The target is a DUF1844 domain-containing protein from the bacterial candidate phyla.

Target sequence: MAEPPEEAFRITDRRRREDDAPPGRDAAPPTQVPPPPDVLPPPTTSPQPSLVDLFMMLASEAVVALGDAPDPATGQRQRVLPHAAEVIDLLLLLRAKTEGNRTVEESQILDELLYDLQLRYVRATKSAG

Starting binder sequence: DIFKIIAARGGSAEYLKIRLIEFLENFYKQYPGYLSPTDRKIIIVMILLLATSDLSEEELEIIIRVMRRIIEKVERIVKKAEQQ

Co-folded model of the target and the binder:
């Protein structure tokens, strides 16, 4: 009894119910389909909100509270160290709660932001003397 | 208000998280003209953390402190507007 190889079928036509053909069990899902251009318009690969956007927003608020940038609402620089510490703590909390859910790039940006903010905070506490 | 939320912590952390989310959402809606764009985004971050994460009591205190700062800022702006 010979087992014929029957993998040679062309899917050039419309759907035909060929129940006599063995099922192609492994070709079911095309793993990667490039998105068609006509469905493109909201493709910002990160939906709102991106983790980097959140990190940058919190870092910006901390820099303003440190007095290292002007407050966008007033145009004035004002150092409020307790507020800076609170925002840095919130950013540290966000780091802890997103652990395992960040890309390498997102983690690198976050660690760099926190290092910079903590250094600025220490400087701000010493400039009081 | 905020002290009532803290006192309700005796119920459960899950209940406290729900009450904080409701408070932040209502505060966000009640004072749209008095919140800076950054403070609005910080409120959204706090709501996301509360809704998606298990937070210890110490971590909830961080949320409450940031929330208190924003409330005090808005109250000062409202008081100045009322004195005009």
């Amino acid at each position: 009894m010979a087992e014929p190889p029957e993998e040679a079928f062309r899917i050039t036509d419309r759907r035909r119910r060929e129940d006599d053909a063995p099922p192609g069990r492994d070709a079911a899902p095309p793993t990667q389909v490039p998105p068609p251009p006509d469905v493109l318009p909201p493709p910002t690969t990160s939906p709102q909100p991106s983790l980097v956007d959140l990190f940058m927003m919190l870092a910006s608020e901390a820099v303003v509270a440190l007095g290292d940038a002007p407050d966008p609402a007033t145009g004035q620089r004002q150092r409020v160290l307790p507020h800076a510490a609170e925002v840095i703590d919130l950013l540290l909390l966000l780091r802890a709660k997103t652990e395992g859910n960040r890309t390498v790039e997102e983690s690198q940006i976050l660690d760099e932001l926190l290092y910079d903010l903590q250094l600025r905070y220490v400087r701000a506490t010493k400039s009081a003397g | 208000d905020i002290f009532k939320i803290i006192a309700a912590r005796g119920g459960s952390a899950e209940y406290l998280k729900i009450r904080l989310i409701e408070f932040l959402e209502n505060f966000y809606k009640q004072y749209p003209g008095y919140l800076s764009p950054t403070d609005r985004k910080i409120i959204i971050v706090m709501i996301l953390l509360l809704a998606t994460s298990d937070l210890s009591e110490e971590e909830l205190e961080i949320i409450i402190r940031v929330m208190r700062r924003i409330i005090e800022k808005v109250e000062r702006i409202v008081k100045k507007a009322e004195q005009q």

All structures and effects described here are computed by a structural model and, however plausible, have not been verified by experiment.

The first mutant changes the binder's Thr38 to Asp, Met46 to Gln and Arg65 to Leu. Computed binding goes down sharply, and the model cannot place the binder reliably. The original residues lie against the target's Met57 and Glu61, Leu90, and Glu86, respectively. An acid beside Glu61, a polar group beside Leu90 and a lost positive charge near Glu86 could each hurt. The starting binder stays the best design so far.

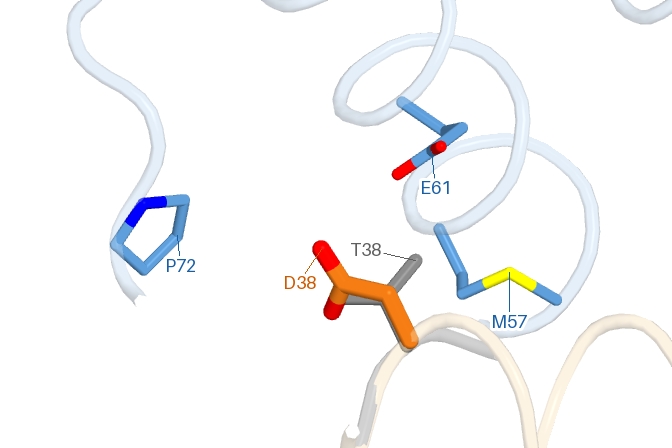
Thr38 to Asp, overlaid on the earlier pose near target Met57, Glu61 and Pro72, with the old side chain gray, the new one orange and target residues blue. These views use one predicted model apiece and draw its polar contacts as dashes; only those that persist from model to model count as bonds in the text.

With Ala51 to Glu and Ile70 to Thr in the binder, predicted binding is essentially unchanged. Neither position holds a lasting contact with the target before or after, which may be why greater polarity is tolerated. Neither substitution is kept.

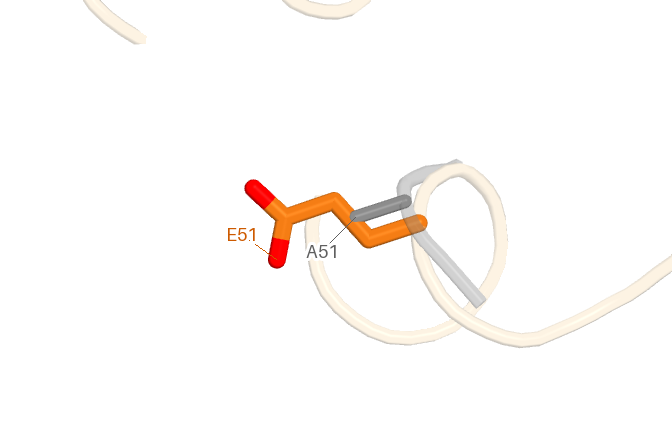
Ala51 to Glu, with no target residue close enough to draw.

Changing the binder's Pro37 to Tyr leaves the modelled interaction about where it was. In this pose, neither proline nor the larger aromatic side chain consistently reaches the target, and the starting binder is retained.

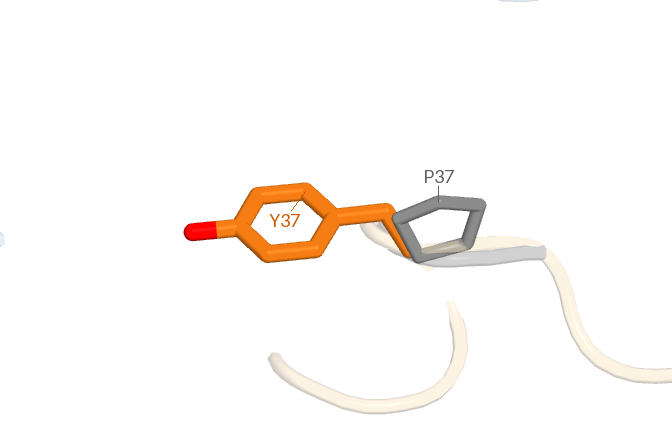
Pro37 to Tyr, with the old binder overlaid on the new pose and no target residue near enough to show.

The next mutant combines Asp39 to Tyr, Ile62 to Phe and Arg69 to Leu. It is strongly disfavored by the calculation and is dropped. Losing Asp39 removes a like charge near the target's Glu61, but losing Arg69 removes salt bridges to Glu61 and Glu86. Phenylalanine may also be too bulky where Ile62 meets the target's Asp89 and Leu90. With no dependable structure, these effects cannot be separated.

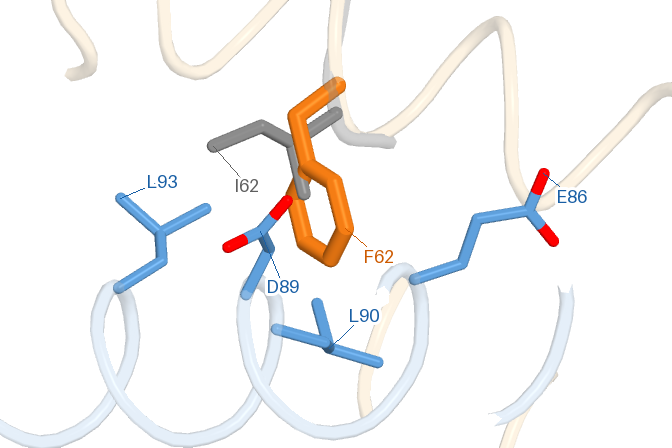
Ile62 to Phe, overlaid on the earlier pose beside target Glu86, Asp89, Leu90 and Leu93.

Lys41 to Arg, Val45 to Ile and Glu59 to Arg together come out far behind in the prediction, with the binder's placement uncertain. The first two are conservative changes beside the target's Met57 and Leu54. The third reverses a charge that forms a salt bridge with the target's Lys97, making it the likeliest cause. All three are discarded.

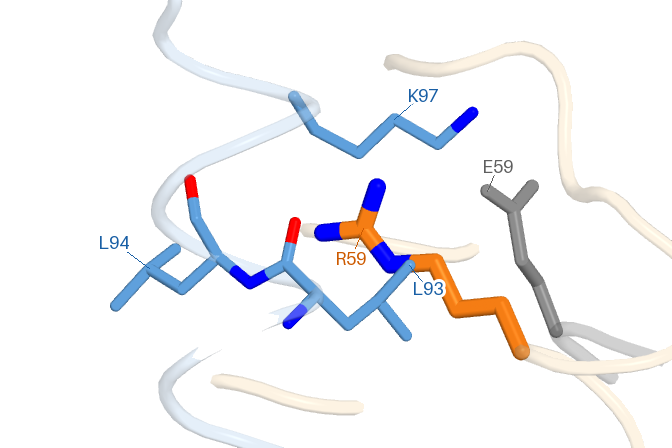
Glu59 to Arg, overlaid on the earlier pose with target Leu93, Leu94 and Lys97.

When the binder's Lys41 changes to Gly alone, the modelled interaction gets stronger. Lysine rests against the target's Met57, whereas glycine only grazes Met57 and Leu54. The binder's Val45 gains contact with the target's Leu58 and Leu90, although Ile42 loses Met57 and Val66 loses Leu90. Removing a long, charged side chain may let this helix settle closer to the target's leucines. This becomes the best design so far.

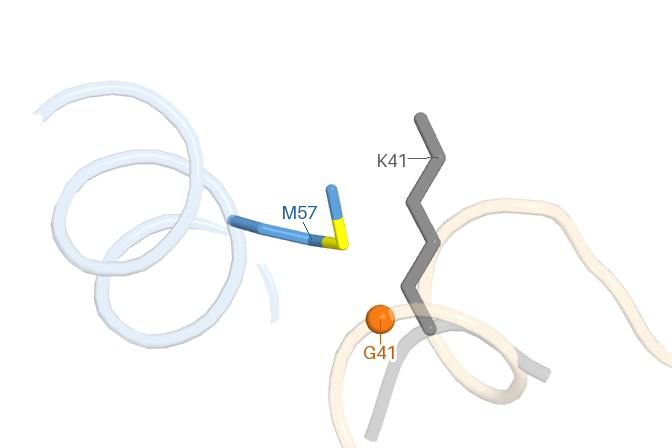
Lys41 to Gly next to target Met57.

On that design, Val45 to Ala, Leu48 to Gly and Glu59 to Lys greatly reduce predicted binding, and no reliable complex emerges. Val45 had been nestled among the target's Leu54, Leu58, Leu90 and Leu94, with Leu48 at the edge of that patch. Shrinking both probably leaves hydrophobic surface uncovered, while Lys59 would face the like charge of the target's Lys97. The mutant is set aside.

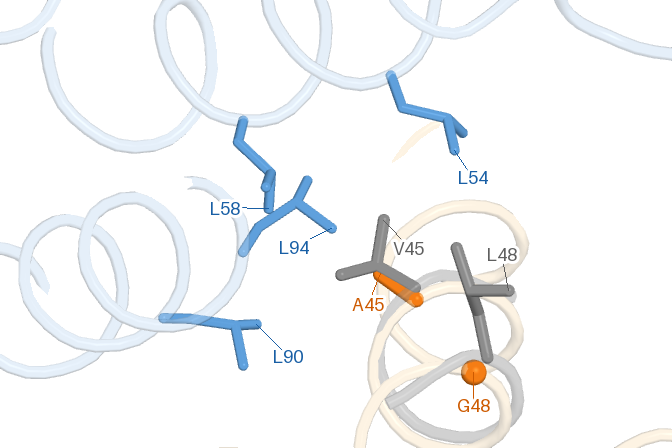
Val45 to Ala and Leu48 to Gly, overlaid on the earlier pose with target Leu54, Leu58, Leu90 and Leu94.

The single substitution Leu49 to Glu makes the modelled interaction much weaker and is rejected. The binder's leucine sits against the target's Leu93, Leu94 and Lys97, while the glutamate mutant has no trustworthy pose. The cost of burying a carboxylate among leucines probably outweighs any attraction to the lysine.

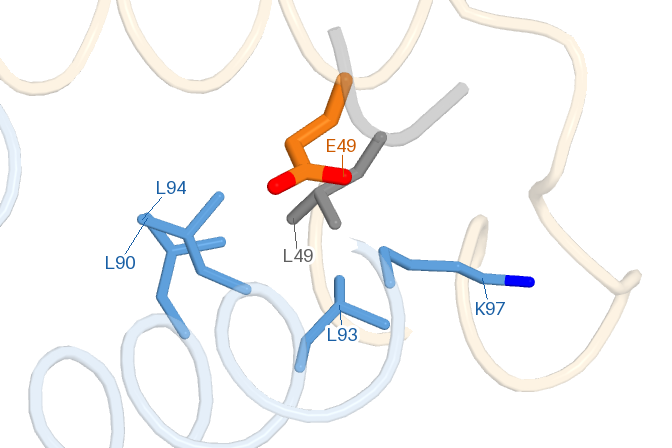
Leu49 to Glu among target Leu90, Leu93, Leu94 and Lys97.

For Met46 to Glu with Glu59 to Gln, computed binding falls steeply and the model finds no convincing arrangement. The first puts a charge where methionine meets the target's Leu90. The second keeps roughly the shape of glutamate but loses the charge that pairs with the target's Lys97. Either could be responsible, and neither is kept.

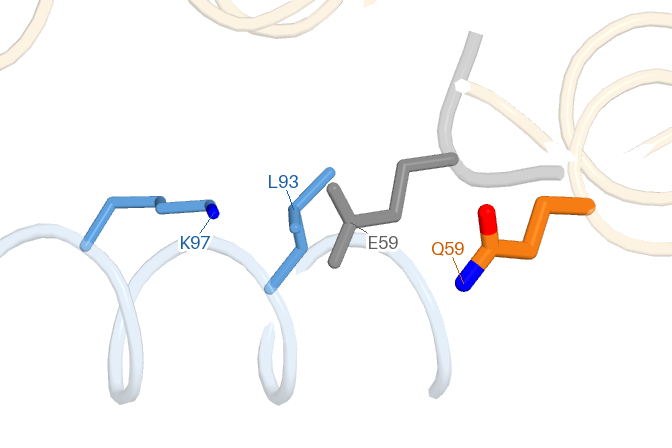
Glu59 to Gln, overlaid on the earlier pose beside target Leu93 and Lys97.

Glu59 to Arg, now by itself, is heavily disfavored by the calculation, leaving the binding mode unresolved. The binder's glutamate lies along the target's Leu93 and pairs with Lys97, an attraction that arginine would turn into repulsion. This substitution is enough for a large predicted loss, so the earlier mutant containing it says little about its other changes. Glu59 stays.

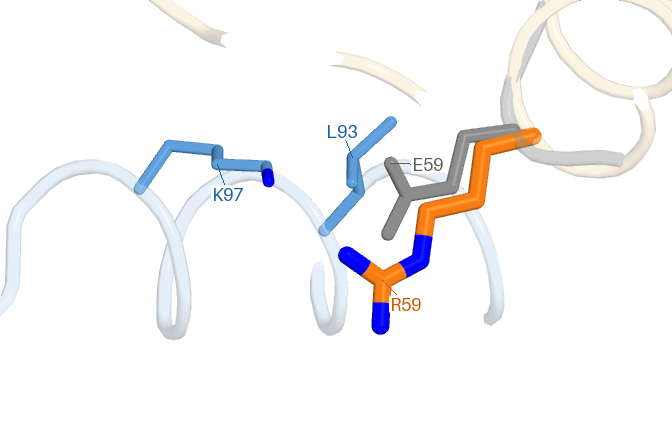
Glu59 to Arg, overlaid on the earlier pose near target Leu93 and Lys97.

With Ile44 to Phe and Ile63 to Val, predicted binding is improved. Ile44 only brushes the target's Leu54, but the phenylalanine ring lies against both Leu54 and Pro49. Position 63 stays peripheral, trading a faint contact with the target's Leu90 for one with Leu93, and the binder's Val66 regains Leu90. The wider hydrophobic coverage is the likelier explanation, though it is not tested alone. Both substitutions are carried forward.

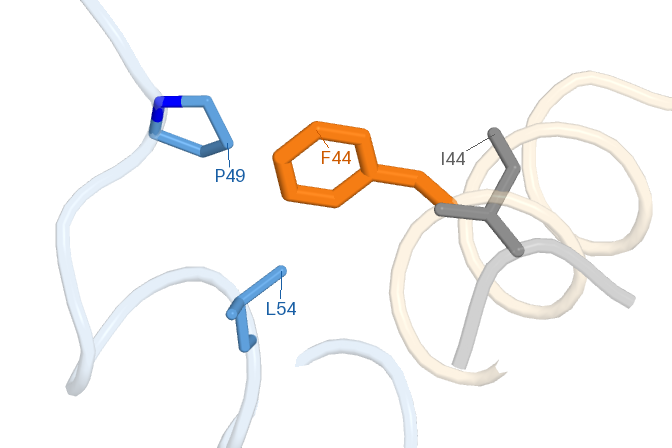
Ile44 to Phe with target Pro49 and Leu54.

A mutant carrying Arg40 to Met, Met46 to His and Leu55 to Asp comes out well behind in the prediction, with no settled pose. Arg40 has no regular partner on the target. The other two substitutions put polar groups where hydrophobic side chains meet the target's Leu90 and Leu93, which plausibly explains the large loss. None is adopted.

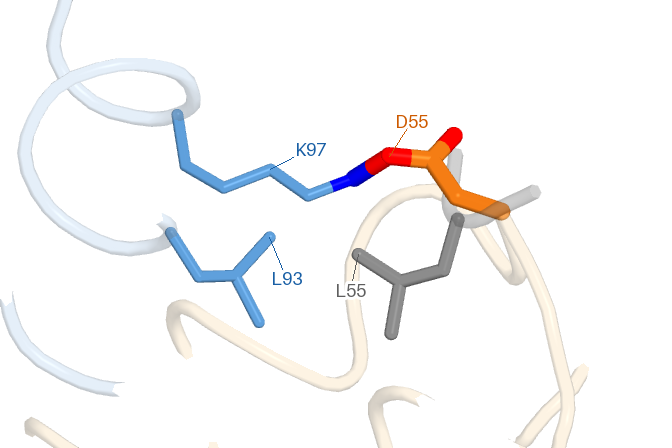
Leu55 to Asp beside target Leu93 and Lys97.

Computed binding goes up with Leu48 to Phe, Asp54 to Pro and Arg69 to Tyr, and the pose shifts. Leu48 only skims the target's Leu54, while Phe48 reaches Val33 and Leu94. Pro54 preserves the hydrogen bond to the target's Lys97, which uses the binder's backbone and needs no acidic side chain. Tyr69 keeps contact with the target's His83 but gives up the salt bridge to Glu86, so that pairing appears dispensable here. The three together form the best design so far.

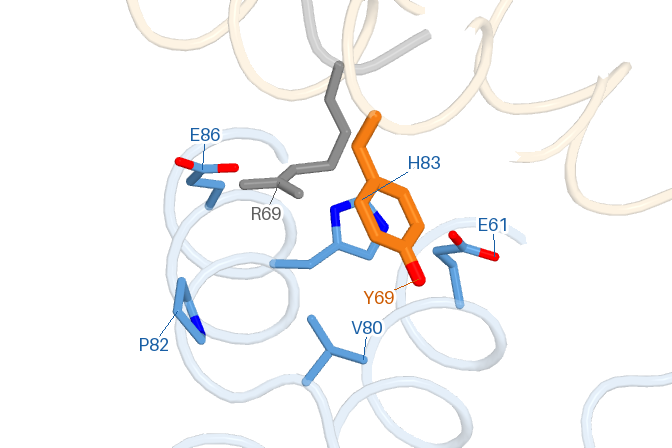
Arg69 to Tyr with target Glu61, Val80, Pro82, His83 and Glu86.

The binder's Thr52 to Asn is favored by the calculation and is kept. Neither residue makes a persistent contact with the target, so the contacts do not explain the gain.

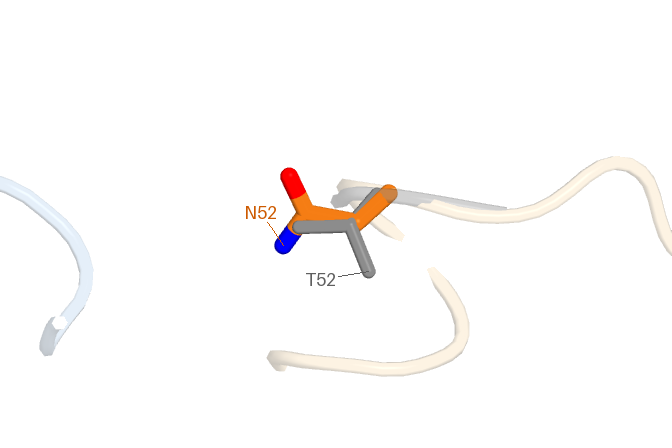
Thr52 to Asn, with no target residue within drawing range.

Glu59 to Tyr with Lys73 to Tyr lowers predicted binding drastically, and the binder can no longer be positioned with confidence. Lys73 has only marginal contact with the target's Glu61 and Asp71. The more probable cause is losing the salt bridge from Glu59 to the target's Lys97, as with every other replacement tried there. The mutant is discarded.

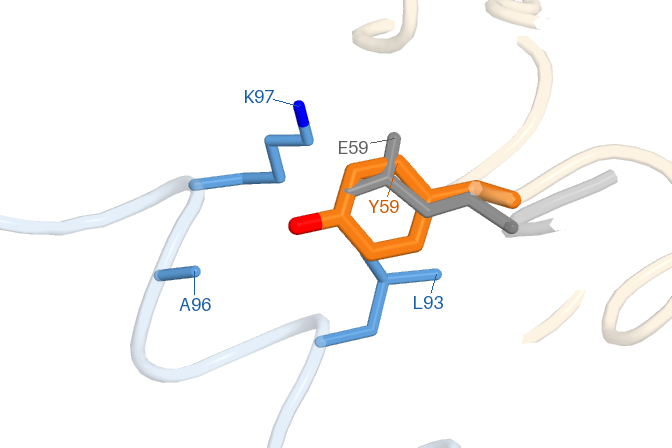
Glu59 to Tyr, overlaid on the earlier pose with target Leu93, Ala96 and Lys97.

The modelled interaction gets stronger with Pro32 to Ser, Pro37 to Tyr and Thr38 to Gly, and the binder moves again. Position 32 stays clear of the target. Tyr37 lies against the target's Met57 and Ser60, where proline hardly reached Met57, while Gly38 gives up most of threonine's contact with Glu61. The binder's Ser36, Phe44 and Val45 pick up the target's Pro72, Met57 and Leu90, respectively, as Leu55 loses Leu93 and both Ile62 and Val66 lose Leu90. Tyr37 made no difference earlier, so any benefit probably depends on context, perhaps the room left by glycines 38 and 41. All three are retained.

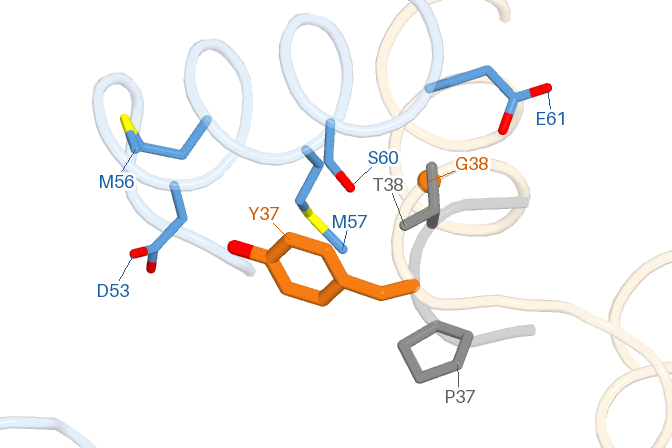
Pro37 to Tyr and Thr38 to Gly with target Asp53, Met56, Met57, Ser60 and Glu61.

Ser36 to Thr, Ile42 to Val and Val63 to Ile come out ahead in the prediction and are kept. Thr36 adds the target's Ala73 to the existing contact with Pro72, possibly through its extra methyl group. The smaller Val42 keeps the target's Glu61 but loses Leu58. Position 63 returns to its starting residue and remains at the fringe, near the target's Leu90. Their separate contributions are unknown.

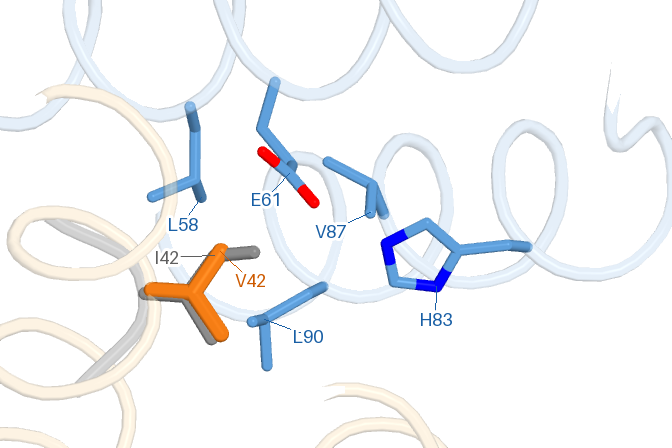
Ile42 to Val with target Leu58, Glu61, His83, Val87 and Leu90.

This mutant is the best design overall, with a confidently modelled interface and predicted binding far better than that of the starting binder.

Final binder sequence: DIFKIIAARGGSAEYLKIRLIEFLENFYKQYSGYLTYGDRGVIFVMIFLLANSPLSEEELEIIIRVMRYIIEKVERIVKKAEQQ

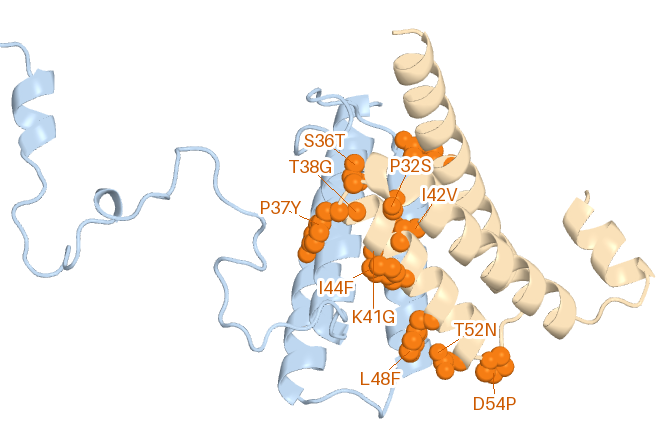
The final complex, with the target pale blue, the binder pale orange and side chains that differ from the start as orange spheres.

The predictions favor a binder that covers the target's Leu54, Leu58, Leu90, Leu93 and Leu94 with hydrophobic side chains, here Val45, Met46 and Leu49. Aromatic residues extend that core: Phe44 meets the target's Pro49, Leu54 and Met57, Phe48 meets Leu94 and Thr98, Tyr37 meets Met57 and Ser60, and Tyr69 meets Val80 and His83. Each arrived with other substitutions, so the support for them is shared. Near the target's Met57, glycine is favored over lysine at binder position 41 and is accommodated at 38.

At the rim, the calculation favors an acid at binder position 59 to pair with the target's Lys97, which also hydrogen bonds to the backbone at position 54. The final model adds salt bridges from the binder's Arg65 and Lys73 to the target's Glu86 and Asp71, though neither is tested alone. The clearest things to avoid are a positive charge at binder position 59 and an acid at 49. Polar residues at 46 or 55 and smaller ones at 45 and 48 also look unfavorable, but that evidence comes only from combined substitutions.